# Tuning a minibinder against a Caudoviricetes HD domain protein

The target is an HD domain protein from unclassified Caudoviricetes, possibly just one domain of it.

Target sequence: MDQVLKAQMVAQFYHGDQKHGGYPYEYHLEMVVKKVEDLYPESPKLKLLQQVAWLHDVVEDTDIDPQFLLEEFGAEVTNAVMVVSKIEGEDLYDYYDRVATNKLAFKVKVADTLSNLEQSCKESMTKRIFKYTNQIQELYGRK

Starting binder: QPSLLSLVVRSAYEFVDAGGDEDELRAFVERLKSSPEFGELSPEQADFLYKIMRAARRRRARRRR

The two are predicted to dock like this:
Amino acid sequence: MDQVLKAQMVAQFYHGDQKHGGYPYEYHLEMVVKKVEDLYPESPKLKLLQQVAWLHDVVEDTDIDPQFLLEEFGAEVTNAVMVVSKIEGEDLYDYYDRVATNKLAFKVKVADTLSNLEQSCKESMTKRIFKYTNQIQELYGRK
Amino acid sequence: QPSLLSLVVRSAYEFVDAGGDEDELRAFVERLKSSPEFGELSPEQADFLYKIMRAARRRRARRRR
């Protein structure tokens, strides 16, 4: 079975009825996956990036067992998902430093940030525009 | 417009959220495999959906203790 489709099904299940800006959460995840494809079309790891993109918030936002991720997606995808998942109360600059240690996590976090920035611009959400503009600068400062 | 896959997965989430037991989860998946309306799921997709539901049910049972 296609691993990217597996990641999609897992994310759709665990996010359930969760919303992102008034839309089903899967809409946001689809935009992040599309951004990954746009940013990294020639990557030999594109399929892994797509899996991480689908899964990047399941540990942070849901009750998924990380062991299930390891069994179904392997260590490389699971490690990237764990790295990109912010820990409760974690210092934001420590988080950015950690994300920068993993190439899959970093690339997906860039795609996530740009997707959120685009959505914030479409909705004229000024405070969120400043947030994601600053976030992309912090990520690229660690590239 | 949500895809057929998205709607089926949402129904599976709601079924587990409602507290379905192992036999009920299996029966739900078997109905999906045999339903003409949901015939776009491959047997492999249905089996994986069951695996997801089972893992989620077991995780929630452990946390209640």

All structures and binding outcomes here are computer predictions, and none has been measured.

1. What does P2L+R10V+A56S do? In the binder, loop residue Pro2 has no steady contact, Arg10 in helix 1 only brushes the target, and Ala56 in helix 3 rests on target Phe13 and Tyr14. The mutant is computed to be unfavorable, so the starting design remains the parent. Leu2 reaches target Pro24 and Glu26, Ser56 keeps alanine's partners, and binder Leu5 loses target Met9. These shifts do not clearly explain the result.

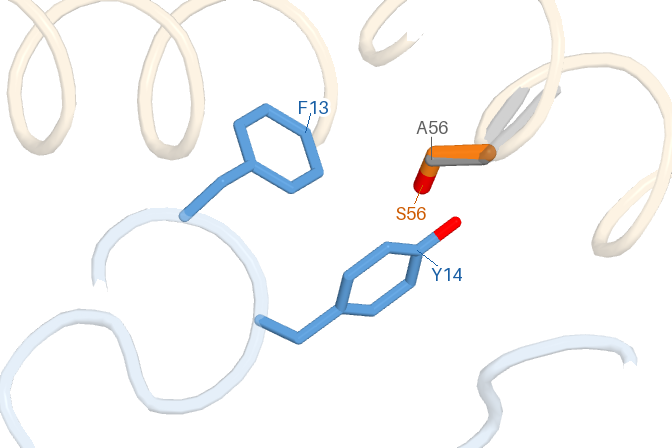
A56S beside target Phe13 and Tyr14, with the old side chain gray, the new one orange and target residues blue. Here and below, any dashes link polar atoms that lie close in one sampled model; the text counts only contacts that most of the models share.

2. How does A12M+K51E+R60N fare? Binder Ala12 sits against target Phe13, Lys51 lies on target Phe68 and forms a salt bridge with target Glu72, and Arg60 pairs with target Asp63. This one is computed to be strongly unfavorable and is dropped. Met12 still touches the phenylalanine, but both salt bridges vanish. Removing two positive charges from an acidic surface, and adding a negative one, is the likely cost.

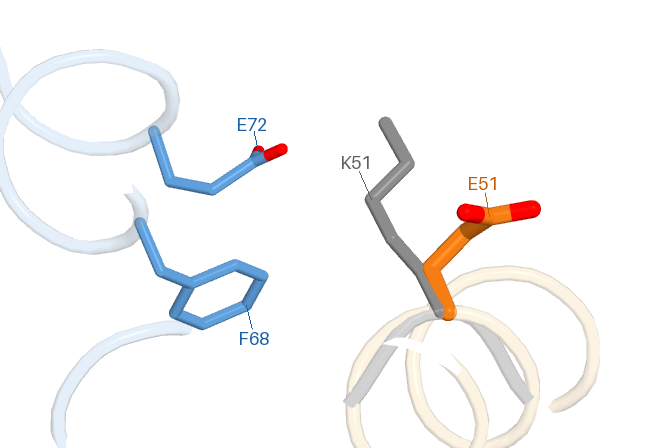
K51E with target Phe68 and Glu72.

3. What about S6A+V9N+Y13R, all in helix 1? Binder Ser6 hydrogen-bonds to target Glu26, Val9 lies against target Gln12 and Phe13, and Tyr13 covers target Phe13 and Gly16. The change is computed to be neutral, and the parent stays. Ala6 cannot keep serine's bond, but Asn9 makes one to target Gln12 and Arg13 to the backbone of target Tyr14. Gains and losses may cancel.

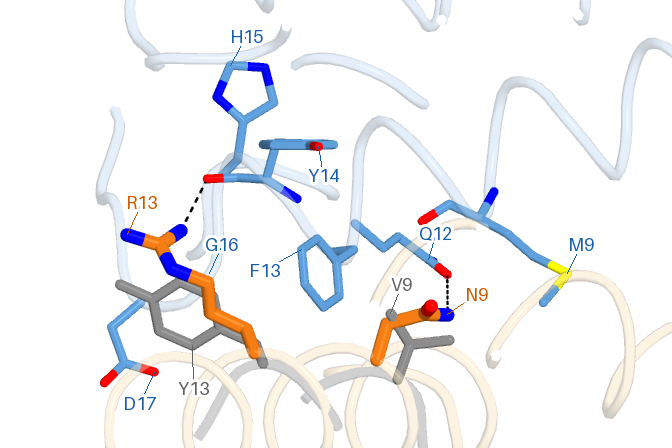
V9N and Y13R among target Met9, Gln12, Phe13, Tyr14 and Gly16.

4. What happens with F48Y+A56S+R57Y in helix 3? Binder Phe48 nestles among target Met1, Lys6, Met9, Val10, Phe68 and Glu72. Ala56 meets target Phe13 and Tyr14, while Arg57 has no steady partner. Computed binding is about the same, so nothing is kept. Tyr48 adds a hydrogen bond to target Glu72, but it and binder Lys51 and Ile52 lose target Phe68, perhaps an even trade. Ser56 keeps the old contacts, and Tyr57 finds none.

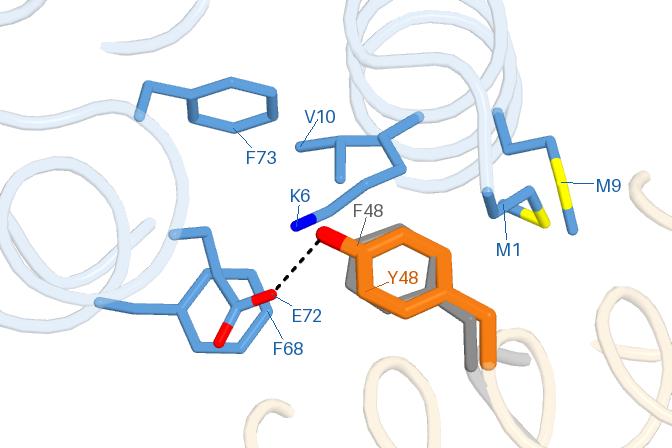
F48Y amid target Met1, Lys6, Met9, Val10, Phe68 and Glu72.

5. Where does Y13R+G20A+R59Y lead? Binder Tyr13 lies on target Phe13 and Gly16, and Gly20 is in a loop with no steady contact. Arg59 bonds to the backbone of target Asp63 and leans on target Asp65. The mutant is computed to be favorable and becomes the parent. Arg13 hydrogen-bonds to the backbone of target Phe13 and Tyr14, Tyr59 spreads across target Asp63, Ile64 and Asp65, and binder Met53 now reaches target Phe13. Backbone bonds and a broad ring could both help, though Y13R was also in neutral mutant 3 and no swap is isolated.

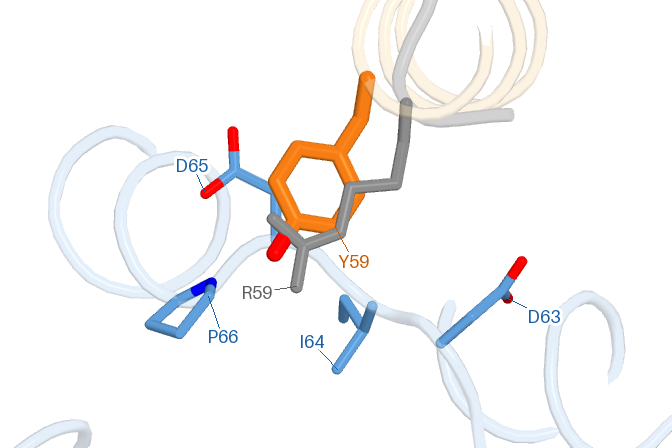
R59Y along target Asp63, Ile64, Asp65 and Pro66.

6. What comes of I52W+M53V+A56E? All three binder residues touch target Phe13, with Ile52 also meeting target Met9, Val10 and Phe68, and Ala56 target Tyr14. The computed effect is highly unfavorable, and the parent stands. No reliable bound structure emerges. Tryptophan may be too bulky here, and glutamate would put a charge against aromatic rings.

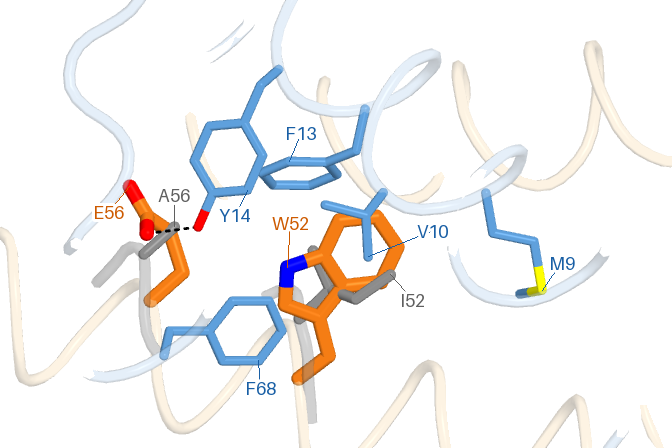
I52W and A56E with target Met9, Val10, Phe13, Tyr14 and Phe68.

7. How about V9T+A12P+E44Y? Binder Val9 and Ala12 both lie against target Phe13, and Glu44 grazes target Met1. This mutant is computed to be very unfavorable and is discarded. Its position on the target is uncertain. Proline is the natural suspect, since it lacks the backbone NH that helix 1 needs for hydrogen bonding.

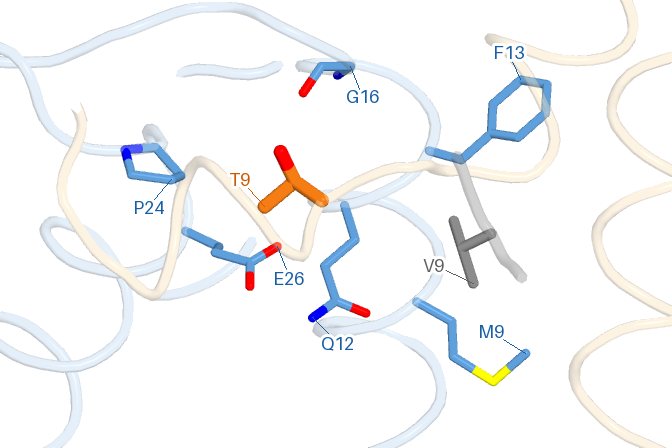
V9T laid onto the parent's pose, near target Met9, Gln12 and Phe13.

8. What does L49E+M53E+A55Q do in helix 3? Binder Leu49 lightly touches target Met9, Met53 contacts target Phe13, and Ala55 rests on target Phe68. The swaps are computed to be strongly unfavorable, leaving the parent in place. The prediction gives no dependable complex. Burying charged and polar groups against these greasy residues would probably strip away their water with little in return.

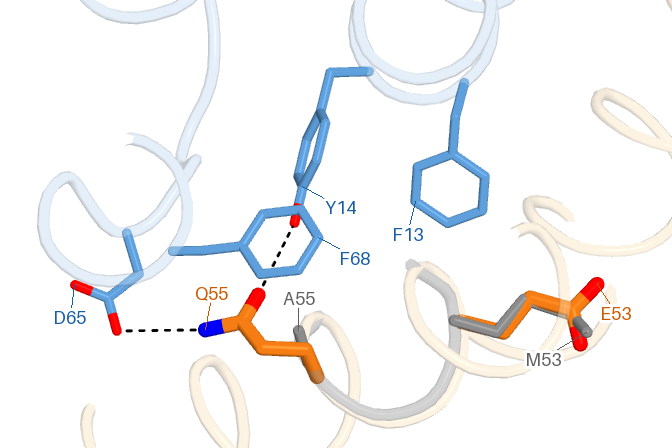
A55Q and M53E with target Phe13, Tyr14, Asp65 and Phe68.

9. And R10P+R13V+M53R? Binder Arg10 skims target Gly16 and Asp17, Arg13 bonds to the backbone of target Phe13 and Tyr14, and Met53 lies on target Phe13. Computed to be heavily unfavorable, the mutant is set aside. With no trustworthy structure, the causes are inferred: proline may disrupt helix 1, valine cannot make arginine's side-chain bonds, and Arg53 brings charge to a nonpolar patch.

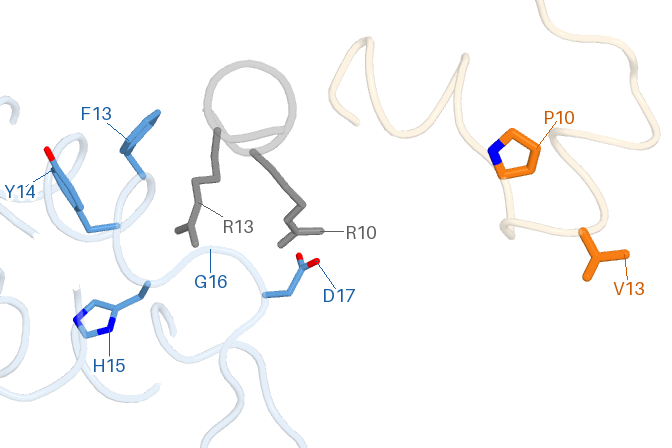
R13V and R10P laid onto the parent's pose, beside target Phe13 through Asp17.

10. How does Q1K+F48Y+A55V turn out? Binder Gln1 has no steady contact, Phe48 occupies the site around target Met9, Val10 and Phe68, and Ala55 touches that same Phe68. It is computed to make little difference, and the parent is retained. As in mutant 4, Tyr48 gains a bond to target Glu72 while giving up target Phe68. Val55 still meets that ring, suggesting room for a slightly larger nonpolar group.

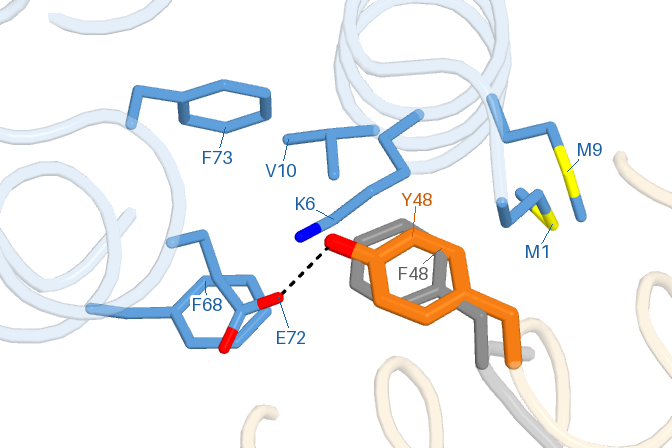
F48Y surrounded by target Met1, Lys6, Met9, Val10, Phe68 and Glu72.

11. What follows from F48R+A55P+R63H? Binder Phe48 fills its largely hydrophobic site, Ala55 sits on target Phe68, and Arg63 just reaches target Asp63. The result is computed to be very unfavorable, so the parent carries on. The binder cannot be placed with confidence. Arginine probably suits the greasy site poorly, especially near target Lys6, and proline may kink helix 3.

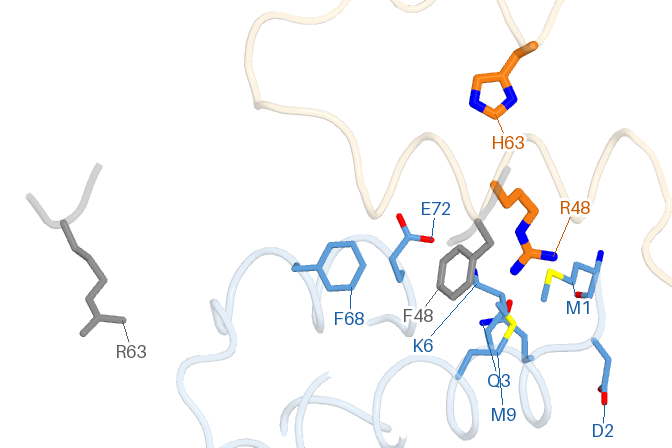
F48R and R63H laid onto the parent's pose, with target Met1, Lys6, Met9, Phe68 and Glu72.

12. What is the effect of V9Q+A12D+L49V? Binder Val9 touches target Gln12 and Phe13, Ala12 meets the same Phe13, and Leu49 brushes target Met9. The mutant is computed to be strongly unfavorable and goes no further. Gln9 shifts toward target Gly16 and Asp12 hardly reaches target Phe13. Binder Arg13 loses that phenylalanine, and Ser6 its bond to target Glu26. A carboxylate beside the ring plausibly unseats helix 1.

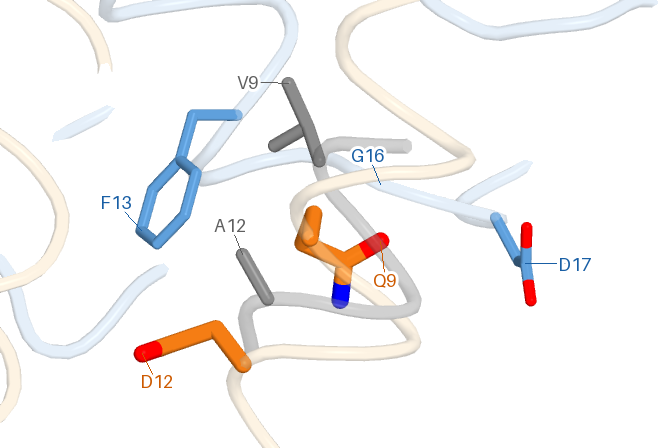
V9Q and A12D with the old binder laid onto the new pose, near target Phe13, Gly16 and Asp17.

13. What about L7I+E14R+L49I? Binder Leu7 has no steady contact, Glu14 sits near the like-charged target Asp17, and Leu49 only grazes target Met9. This combination is computed to be favorable, and it takes over as the parent. Arg14 forms a salt bridge with target Asp17, and Ile49 settles against target Met9. Binder Arg10 now lies on target Gly16 and pairs with target Glu26. Turning repulsion into attraction is a likely contributor, although closer packing may share the credit.

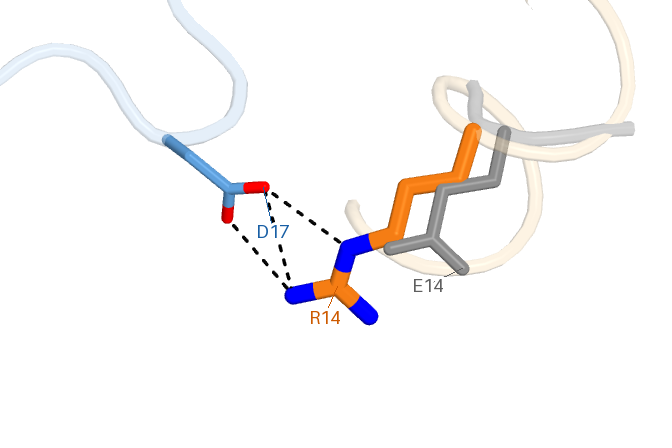
E14R beside target Asp17.

14. How does V9N+R10V+F15V compare? Binder Val9 contacts target Gln12 and Phe13, Arg10 touches target Gly16 and pairs with target Glu26, and Phe15 has no steady partner. The outcome is computed to be neutral, and the parent holds. Asn9 hydrogen-bonds to target Gln12 and reaches target Met9. That may offset the lost Arg10 salt bridge and one lost backbone bond from binder Arg13.

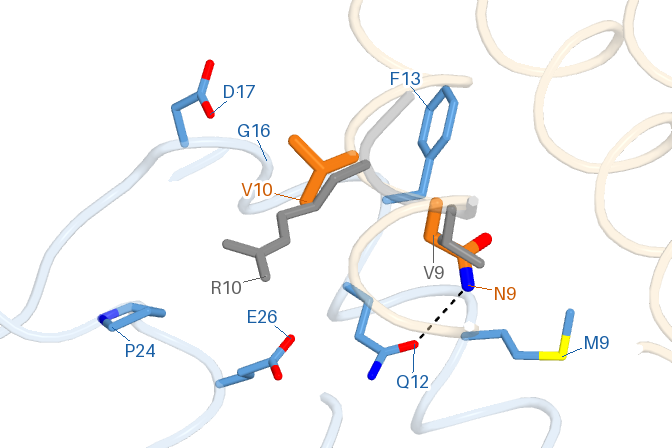
V9N and R10V with target Met9, Gln12, Phe13, Gly16 and Glu26.

15. What of P2L+V9N+R10V? Binder Pro2 skims target Glu26, while Val9 and Arg10 begin with the contacts just described. Computed binding hardly moves, so the swaps are left behind. Leu2 lies on target Pro24 and Glu26, and Asn9 again bonds to target Gln12 as the salt bridge disappears. The leucine's added contact seems to be worth little.

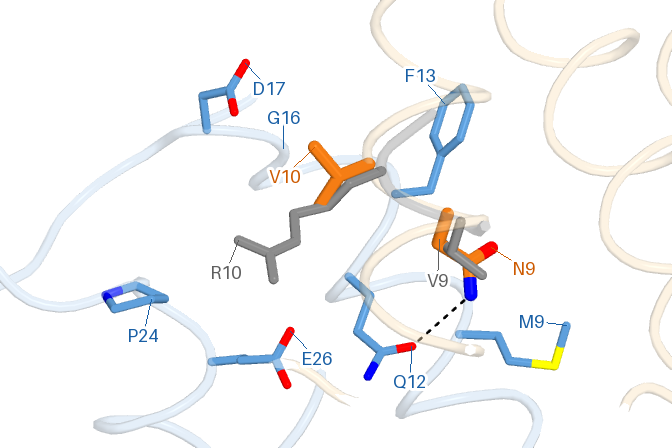
V9N and R10V near target Gln12, Phe13, Gly16, Pro24 and Glu26.

16. What does P2L+A56S+R63L bring? Binder Pro2 and Arg63 lightly touch target Glu26 and Asp63 respectively, and Ala56 rests on target Phe13 and Tyr14. The mutant is computed to be neither favorable nor unfavorable, and the parent is unchanged. Leu2 meets target Pro24, Glu26 and Tyr27, Ser56 preserves alanine's contacts, and Leu63 has no steady partner. Positions 2 and 63 are probably too peripheral to matter much.

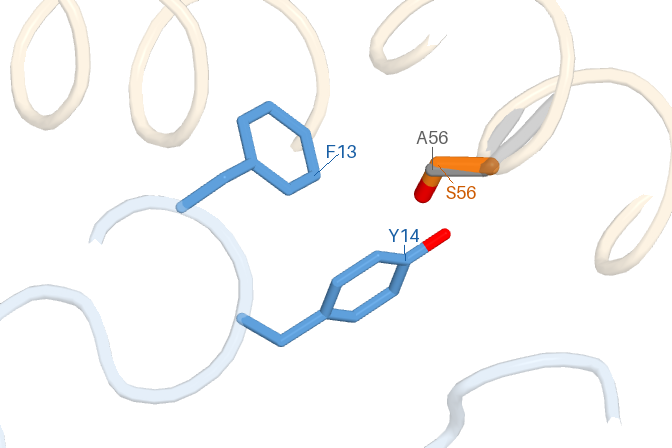
A56S against target Phe13 and Tyr14.

The best design overall is mutant 13, which carries L7I+Y13R+E14R+G20A+L49I+R59Y. It is predicted to bind better than the start, with a confidently modelled interface.

Final binder: QPSLLSIVVRSARRFVDAGADEDELRAFVERLKSSPEFGELSPEQADFIYKIMRAARRYRARRRR

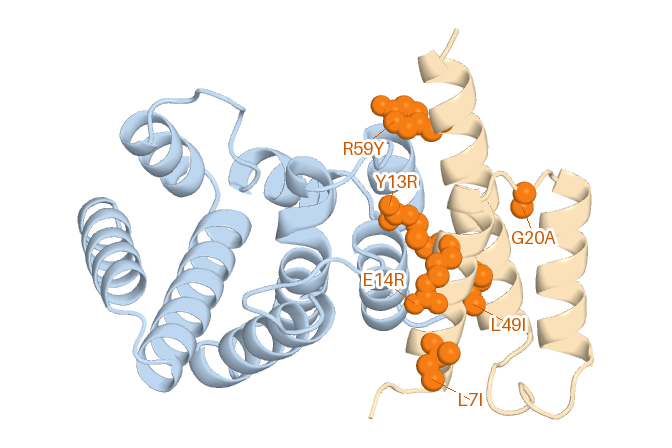
The final complex, with the target pale blue, the binder pale orange and side chains that differ from the start as orange spheres.

The predictions favor a nonpolar center covering target Met9, Val10, Phe13 and Phe68. On the binder, that means an aromatic ring at 48, isoleucine at 49 and 52, methionine at 53, and small uncharged residues at 12, 55 and 56. Position 9 appears to accept valine or asparagine.

Around that center, they favor positive charges facing the target's acids: binder Arg14 to Asp17, Lys51 to Glu72, Arg60 to Asp63 and Arg62 to Asp65. Binder Arg13 bonds to the target backbone and Tyr59 lies along target residues 63 to 65, while the Arg10 salt bridge looks replaceable.

They disfavor prolines within the contact helices, charges in the nonpolar center and removal of the salt bridges at 51 and 60, and perhaps extra bulk at 52. Since the swaps always came in threes, each of these preferences is an inference.